# A two-helix minibinder against a cyclophilin-like domain

The starting design was a 70-residue minibinder that laid two helices and their connecting loop against a cyclophilin-like domain-containing protein from Actinomycetes. All structures and binding effects described here were computed, not measured.

Target sequence: MKISITIGGERFSATIQDSAAGRDLVAQLPLTIDMTDHGSVEKTGPLPSPLSLAGQPDGADPEVGDVGYYAPGNDFVLYYGDQSYFPGIVIIGRLDGDAAGRIAGLEGAVTATVDVYAP

Starting design: SKENEGLTKEQLIKKFKKAIRMYTNDIQGIQKQMKDPMGKDPKARKLIKAGLKAFSKKLAEAKKDLKEAQ

Predicted complex (target, then binder):
């Protein structure tokens, strides 16, 4: 499943996993998410409804470019910096191309429009 | 740690105060989820409790670091 993420006139795309969590995310689209930086490694912002944890491990070690869900906070996450394993992280997809580096360059709080990708 | 090397006292104080604010906000957000019907799901509840424990430890460490830097 492919989604678009638009921030301040910049358009990015991501590939979402065909998992219960990924399907629950896509079912909520379109969304407008106010996102902030956390620990200089991620943009994070709240979802309106939780995602299913079915079939998911108890945590993950996200990679640069991962699209995540932080279950305890019900947050949509875009990883642009490296970090270690942390409980409650669910990996739900991957940013396409060079999007992680471009997102890292967006300073401060942003508003992301997230929708199903349409060519 | 390596990320503290070369930082001035004032830079360390700012860093630790920012970390305290960040972890406090994380704990508050997780506590809100505990009061929601999702918090009664055994799997979600387990992760919420683990998140609270992890961020509480990080908050205590940041407060200790701030006290030592002052």
């Amino acid at each position: 499943m492919k989604i678009s993420i638009t921030i301040g006139g910049e358009r990015f795309s991501a590939t979402i996993q065909d998992s219960a969590a990924g399907r629950d995310l896509v079912a909520q689209l379109p969304l407008t998410i106010d996102m902030t930086d956390h620990g200089s490694v991620e943009k994070t912002g709240p979802l309106p409804s939780p995602l299913s944890l079915a079939g998911q491990p108890d945590g993950a070690d996200p990679e640069v470019g991962d699209v995540g869900y932080y279950a305890p906070g019900n947050d949509f996450v875009l990883y642009y910096g490296d970090q270690s394993y942390f409980p409650g992280i669910v990996i739900i997809g991957r940013l396409d191309g060079d999007a992680a580096g471009r997102i890292a360059g967006l300073e401060g709080a942003v508003t992301a429009t997230v929708d199903v990708y349409a060519p | 740690s390596k990320e503290n090397e070369g930082l001035t006292k004032e830079q360390l104080i700012k860093k630790f105060k920012k970390a305290i604010r960040m972890y406090t906000n994380d704990i508050q957000g997780i506590q809100k989820q505990m009061k929601d019907p999702m918090g009664k799901d055994p799997k979600a509840r387990k992760l919420i409790k683990a998140g609270l424990k992890a961020f509480s430890k990080k908050l205590a460490e940041a407060k200790k670091d701030l006290k030592e830097a002052q």

Helix 1 reached target H38, P72 and G73, and the loop rested on target P50. Helix 2 met target L53, Q56, D58, Y70, P72, F86 and G88. Each mutant was compared with the incumbent, the best design at that point. Residues belong to the binder unless marked as the target's.

## I48→A

I48, on helix 2, lay against target P72. In this binder, I48→A was predicted to boost binding greatly, and the mutant became the incumbent. Alanine only grazed the proline. The isoleucine had probably been crowding it, so a smaller side chain may have let the helix settle.

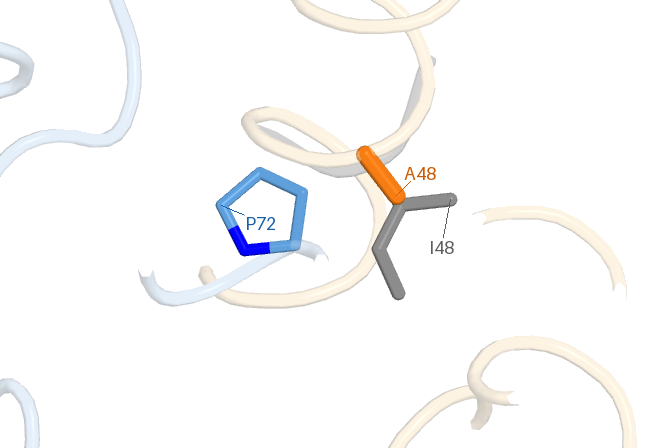
I48→A beside target P72, with the old side chain gray, the new one orange and the target blue. Here and below, any dashes link polar atoms that lie close in one sampled model; a bond that most other predictions lack is treated as absent in the text.

## Q33→S

Q33, on helix 1, rested against target G73 and N74. According to the model, Q33→S likely diminished binding sharply, and it was dropped. Serine hydrogen-bonded to the backbone of target P72 but lost the glutamine's packing, apparently a poor trade.

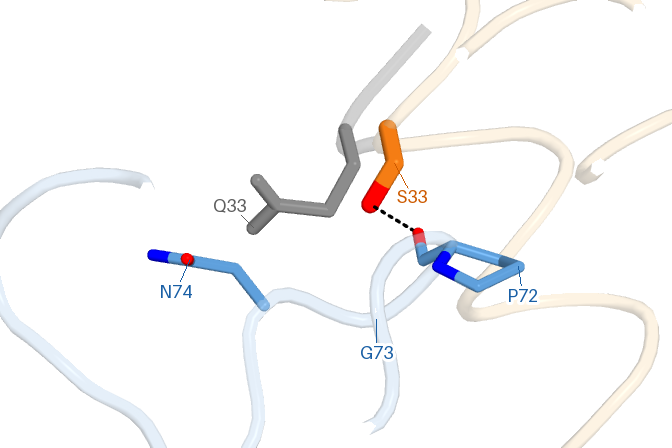
Q33→S with target P72, G73 and N74.

## A54→I

A54, on helix 2, touched target F86. A54→I was a predicted improvement and was carried forward. Isoleucine reached both F86 and P87 of the target, probably burying more of that nonpolar loop surface, although A50 lost its own contact with the proline.

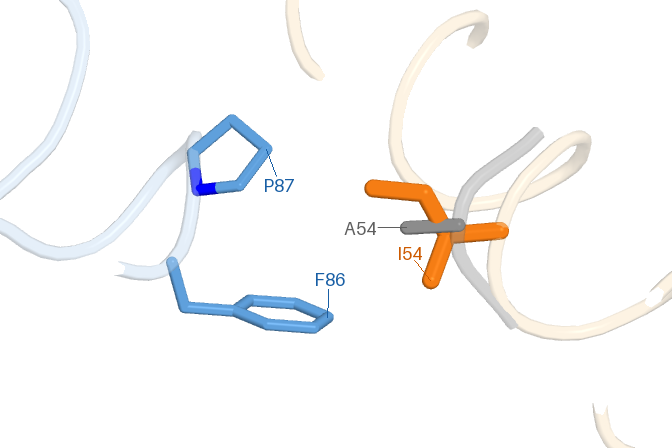
A54→I with target F86 and P87.

## A44→Y

A44, on helix 2, just brushed target L53. Introduced into the binder, A44→Y left the computed affinity about the same, and alanine stayed. Tyrosine lay against target L53, Y69 and A71 and hydrogen-bonded to target Y69 and the backbone of target L51. The cost of ordering and desolvating it may have offset those gains.

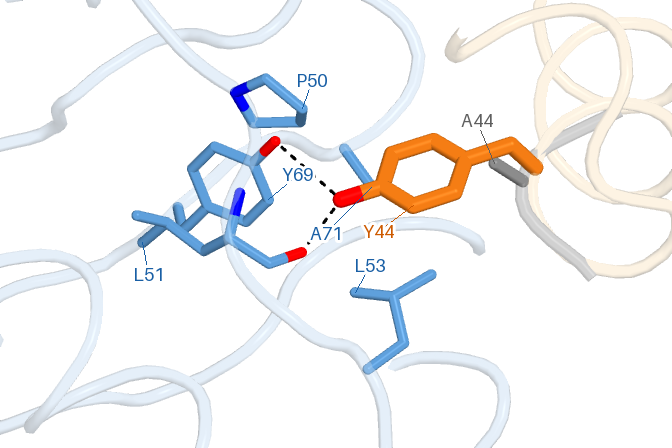
A44→Y with target P50, L51, L53, Y69 and A71.

## I30→V

I30, on helix 1, leaned on target P72. Relative to the incumbent, I30→V reduced predicted binding and was not kept. Valine still met the proline, so the contacts offered no clear explanation, though it has one carbon fewer to bury.

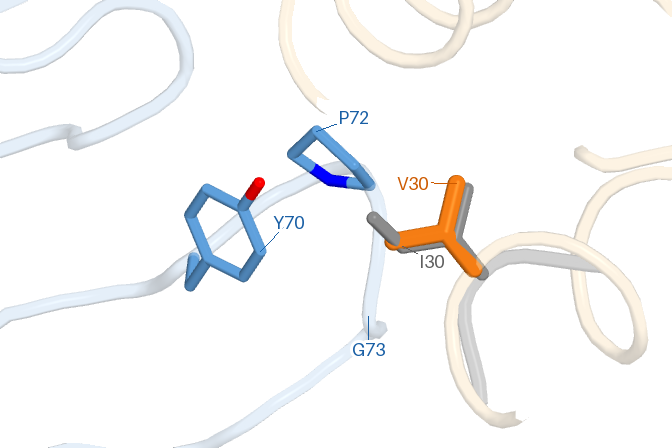
I30→V with target Y70, P72 and G73.

## D36→T

D36 sat in the connecting loop without lasting target contact. In this binder, D36→T boosted modelled binding and joined the incumbent. Threonine made no steady contact either, but M38 now met target N74, L47 met target P72, and A50 regained target P87. The benefit was probably indirect, with the loop changing how the helices sat.

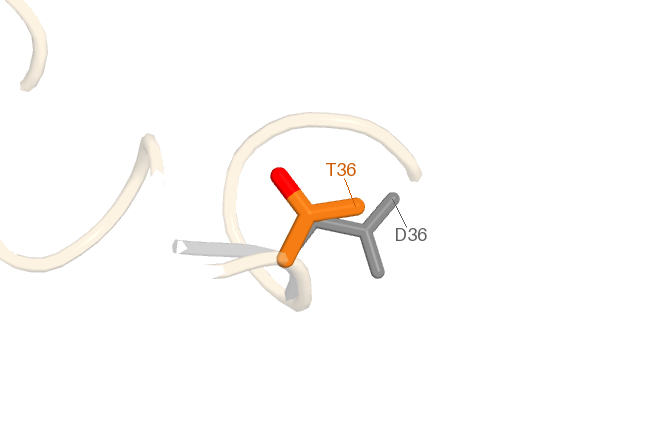
D36→T, with no target residue near enough to draw.

## Q33→N

Q33 still lay against target G73 and N74. The model suggested that Q33→N had little effect on binding, so glutamine remained. Asparagine hydrogen-bonded to the backbone of target A71 and P72 and nestled against target P72 and G73. M38 shifted from target N74 to A71, and L47 lost target P72. Unlike serine, this shorter amide still packed against the target, which may explain its tolerance.

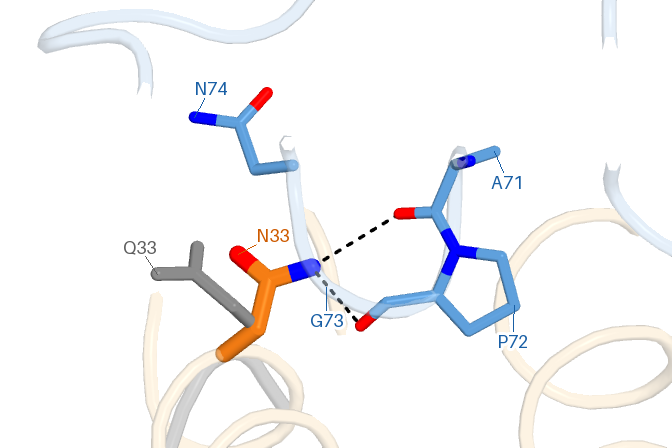
Q33→N with target A71, P72, G73 and N74.

## L47→H

L47, on helix 2, sat among target D58, P72 and G88. L47→H was predicted to be a major setback and was discarded. Histidine kept the same neighbors, while M38 lost target P50 and N74. A flat, polar ring probably fitted this space poorly and disturbed the binder's loop.

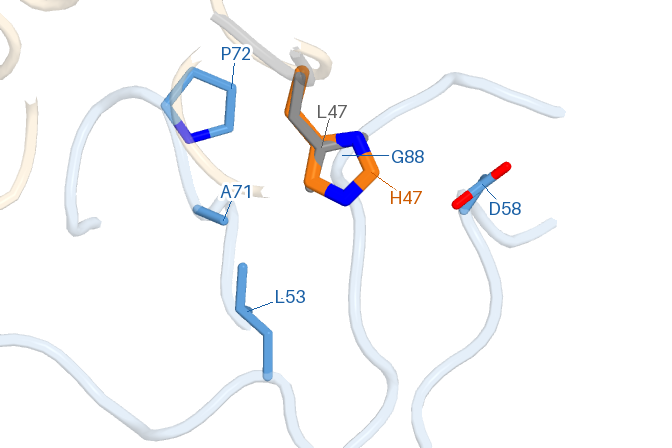
L47→H with target L53, D58, A71, P72 and G88.

## A44→T

A44 had only glancing contact with target L53. Once introduced, A44→T gave an essentially conserved predicted affinity, and the incumbent stood. Threonine skimmed target L53 and A71. Together with the tyrosine result, this suggested a permissive position that contributed little.

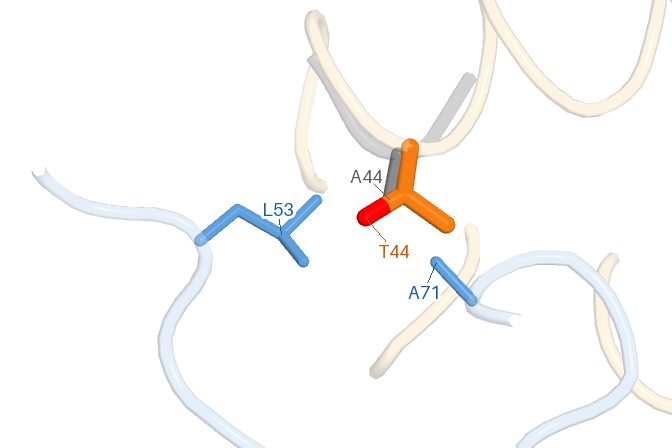
A44→T with target L53 and A71.

## D26→V

D26, on helix 1, lay against target H38 and hydrogen-bonded to it. Compared with the incumbent, D26→V lowered computed binding and was set aside. Valine scarcely reached the histidine, and the contacts that had arrived with T36 disappeared. Its inability to form the side-chain hydrogen bond was the likely cause.

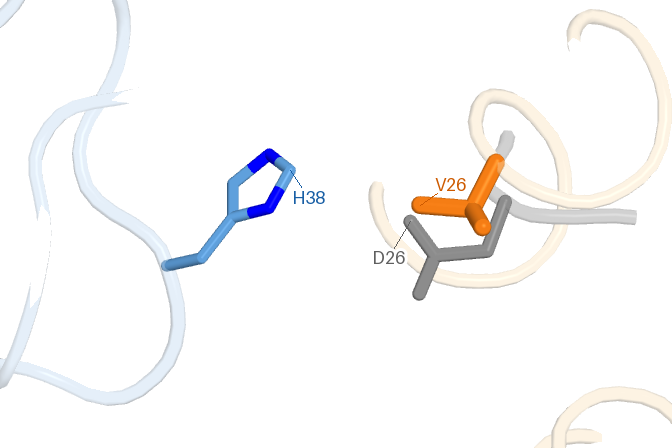
D26→V with target H38.

## D26→N

D26→N replaced the aspartate bonded to target H38 with a neutral amide of similar shape. In this binder, it was predicted to reduce binding severely, and aspartate stayed. Asparagine lost the bond and hardly touched the histidine. Both replacements pointed to a need for the charged carboxylate, though the contacts did not explain why asparagine fared worse than valine.

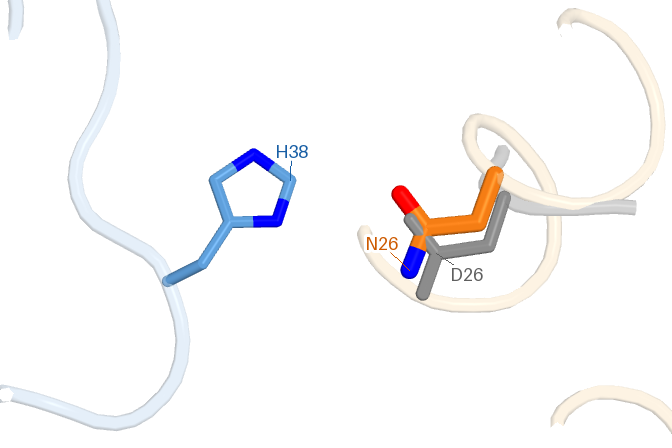
D26→N with target H38.

## A48→F

A48 lightly touched target P72. By the model's account, A48→F likely diminished binding, so alanine was retained. The ring pressed against target A71 and P72, and Q33 gained contacts there, but M38, L47 and A50 lost those gained with T36. As with isoleucine, bulk here probably interfered with the seating of helix 2.

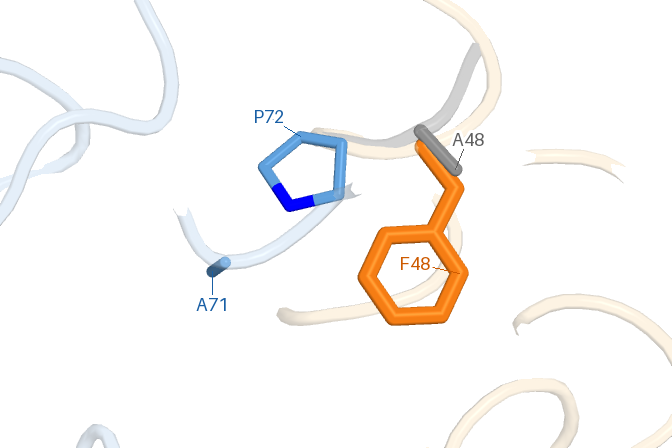
A48→F with target A71 and P72.

## L47→I

L47→I put an isomer in place of the leucine lying against target D58, P72 and G88. It was a predicted setback and was not adopted. Isoleucine touched the same residues, and Q33 gained target P72, so lost partners were not the explanation. Branching closer to the backbone may have suited the space less well.

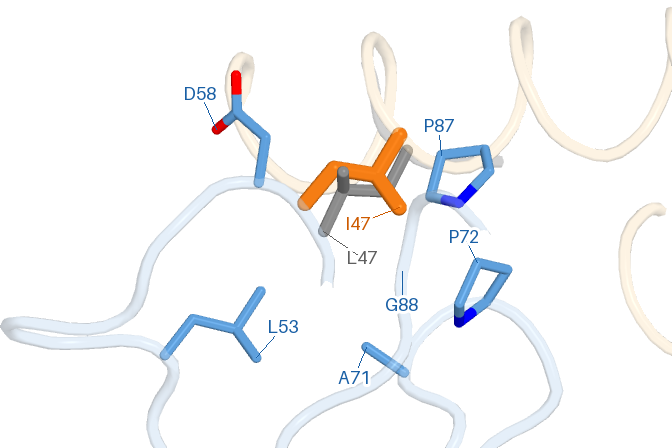
L47→I with target L53, D58, A71, P72, P87 and G88.

## L47→G

L47→G removed the side chain that met target D58, P72 and G88. Introduced into the binder, it badly compromised the expected affinity, and leucine stayed. The mutant could not be placed reliably on the target, leaving its contacts unknown. Glycine probably both emptied the space and loosened the helix.

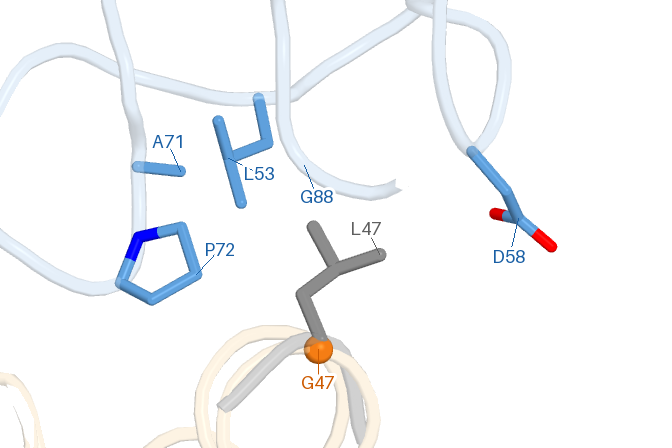
L47→G laid onto the incumbent's pose, with target L53, D58, A71, P72 and G88.

## F55→H

F55, on helix 2, rested against the aromatic target residues Y70 and F86. Relative to the incumbent, F55→H reduced modelled binding and was dropped. Histidine stayed on target F86 and hydrogen-bonded to target Y70, while L47 lost target P72. The polar bond apparently did not make up for phenylalanine's nonpolar packing.

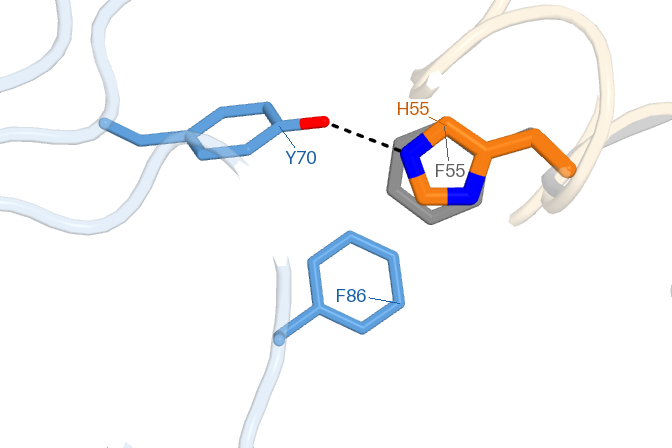
F55→H with target Y70 and F86.

## I30→V alongside T36

With T36 in place, I30 touched target Y70 as well as P72. In this binder, I30→V did not appreciably alter predicted binding, and isoleucine remained. Valine kept only the proline, which Q33 now also contacted. That might have compensated, but the contacts did not settle why the same mutation had been costly earlier.

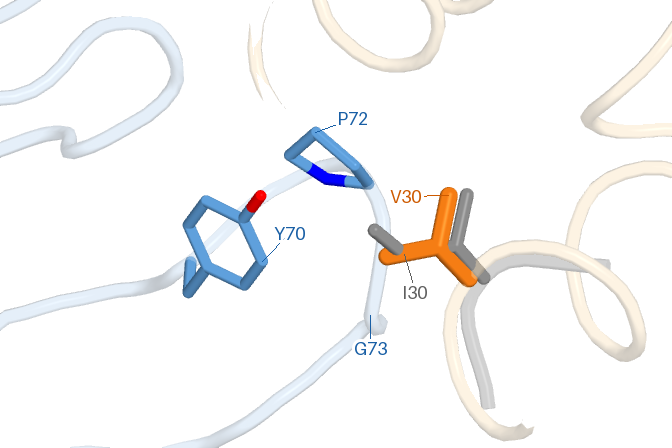
I30→V with target Y70, P72 and G73.

## K43→I

K43, on helix 2, lay along target L53 and hydrogen-bonded to the backbone of target Q56. From what the model said, K43→I likely had no real effect on binding, and lysine was kept. Isoleucine lost the bond and only brushed target L53. The bond may have been worth little in competition with water.

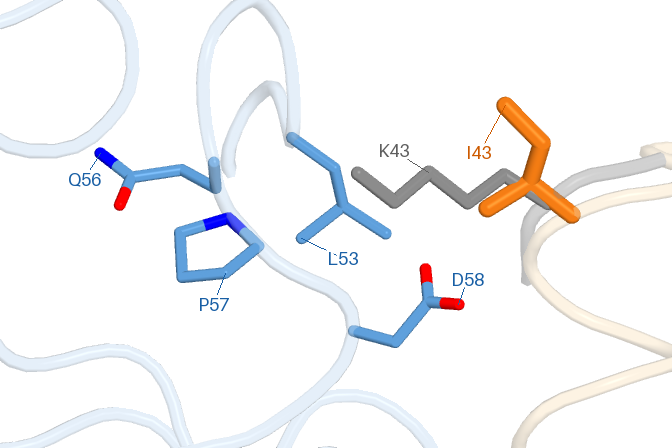
K43→I with target L53, Q56, P57 and D58.

## E5→K

E5, in the N-terminal loop, had no persistent contact with the target. E5→K was predicted to be a wash and was not carried forward. Lysine found no partner either, so the charge reversal was probably too remote to matter.

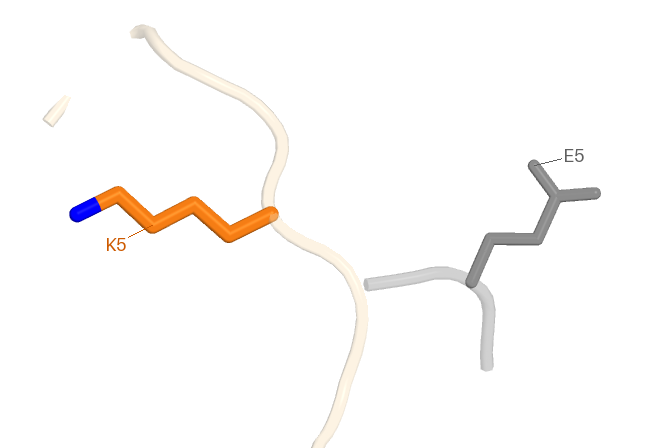
E5→K with the old binder laid onto the new pose and no target residue near enough to draw.

## The design with I48→A, A54→I and D36→T

The best design carried these three mutations. It was predicted to bind far better than the start, and its interface was modelled with confidence.

Final design: SKENEGLTKEQLIKKFKKAIRMYTNDIQGIQKQMKTPMGKDPKARKLAKAGLKIFSKKLAEAKKDLKEAQ

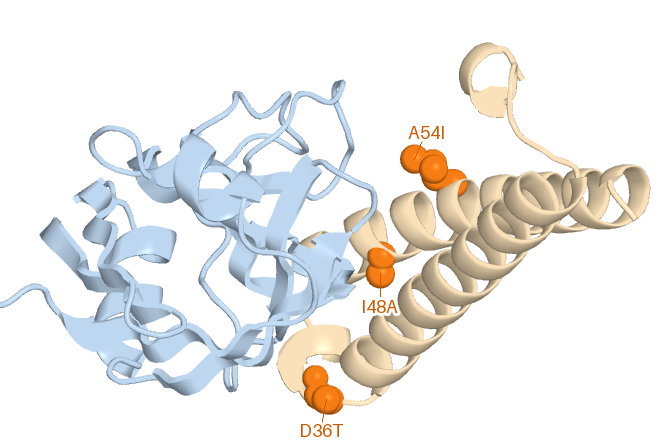
The final complex, with the target pale blue, the binder pale orange and the side chains that differ from the start as orange spheres.

## What this target wants from a binder

The predictions favored a close nonpolar fit around target P72. That meant leucine at binder position 47, where histidine, isoleucine and glycine all did worse, and a small alanine at 48. Isoleucine was the safer choice at 30, since valine was tolerated in only one background. Toward target Y70, F86 and P87, they favored larger hydrophobic side chains, with isoleucine at binder position 54 and phenylalanine at 55.

The preferred polar groups were aspartate at 26, facing target H38, and an amide, glutamine or asparagine, at 33, beside target G73. Threonine was favored over aspartate at loop position 36 despite having no steady target contact. M22 on target H38, M38 on target P50 and the salt bridge from K46 to target D58 were present in both the starting and final designs, but none was tested by mutation.

Positions 5, 43 and 44 tolerated the mutations tried. The changes to avoid were bulk at 48, loss of the carboxylate at 26, replacement of leucine at 47, and trading packing for a hydrogen bond, as serine did at 33 and histidine at 55. Added contacts alone did not reliably improve predicted binding.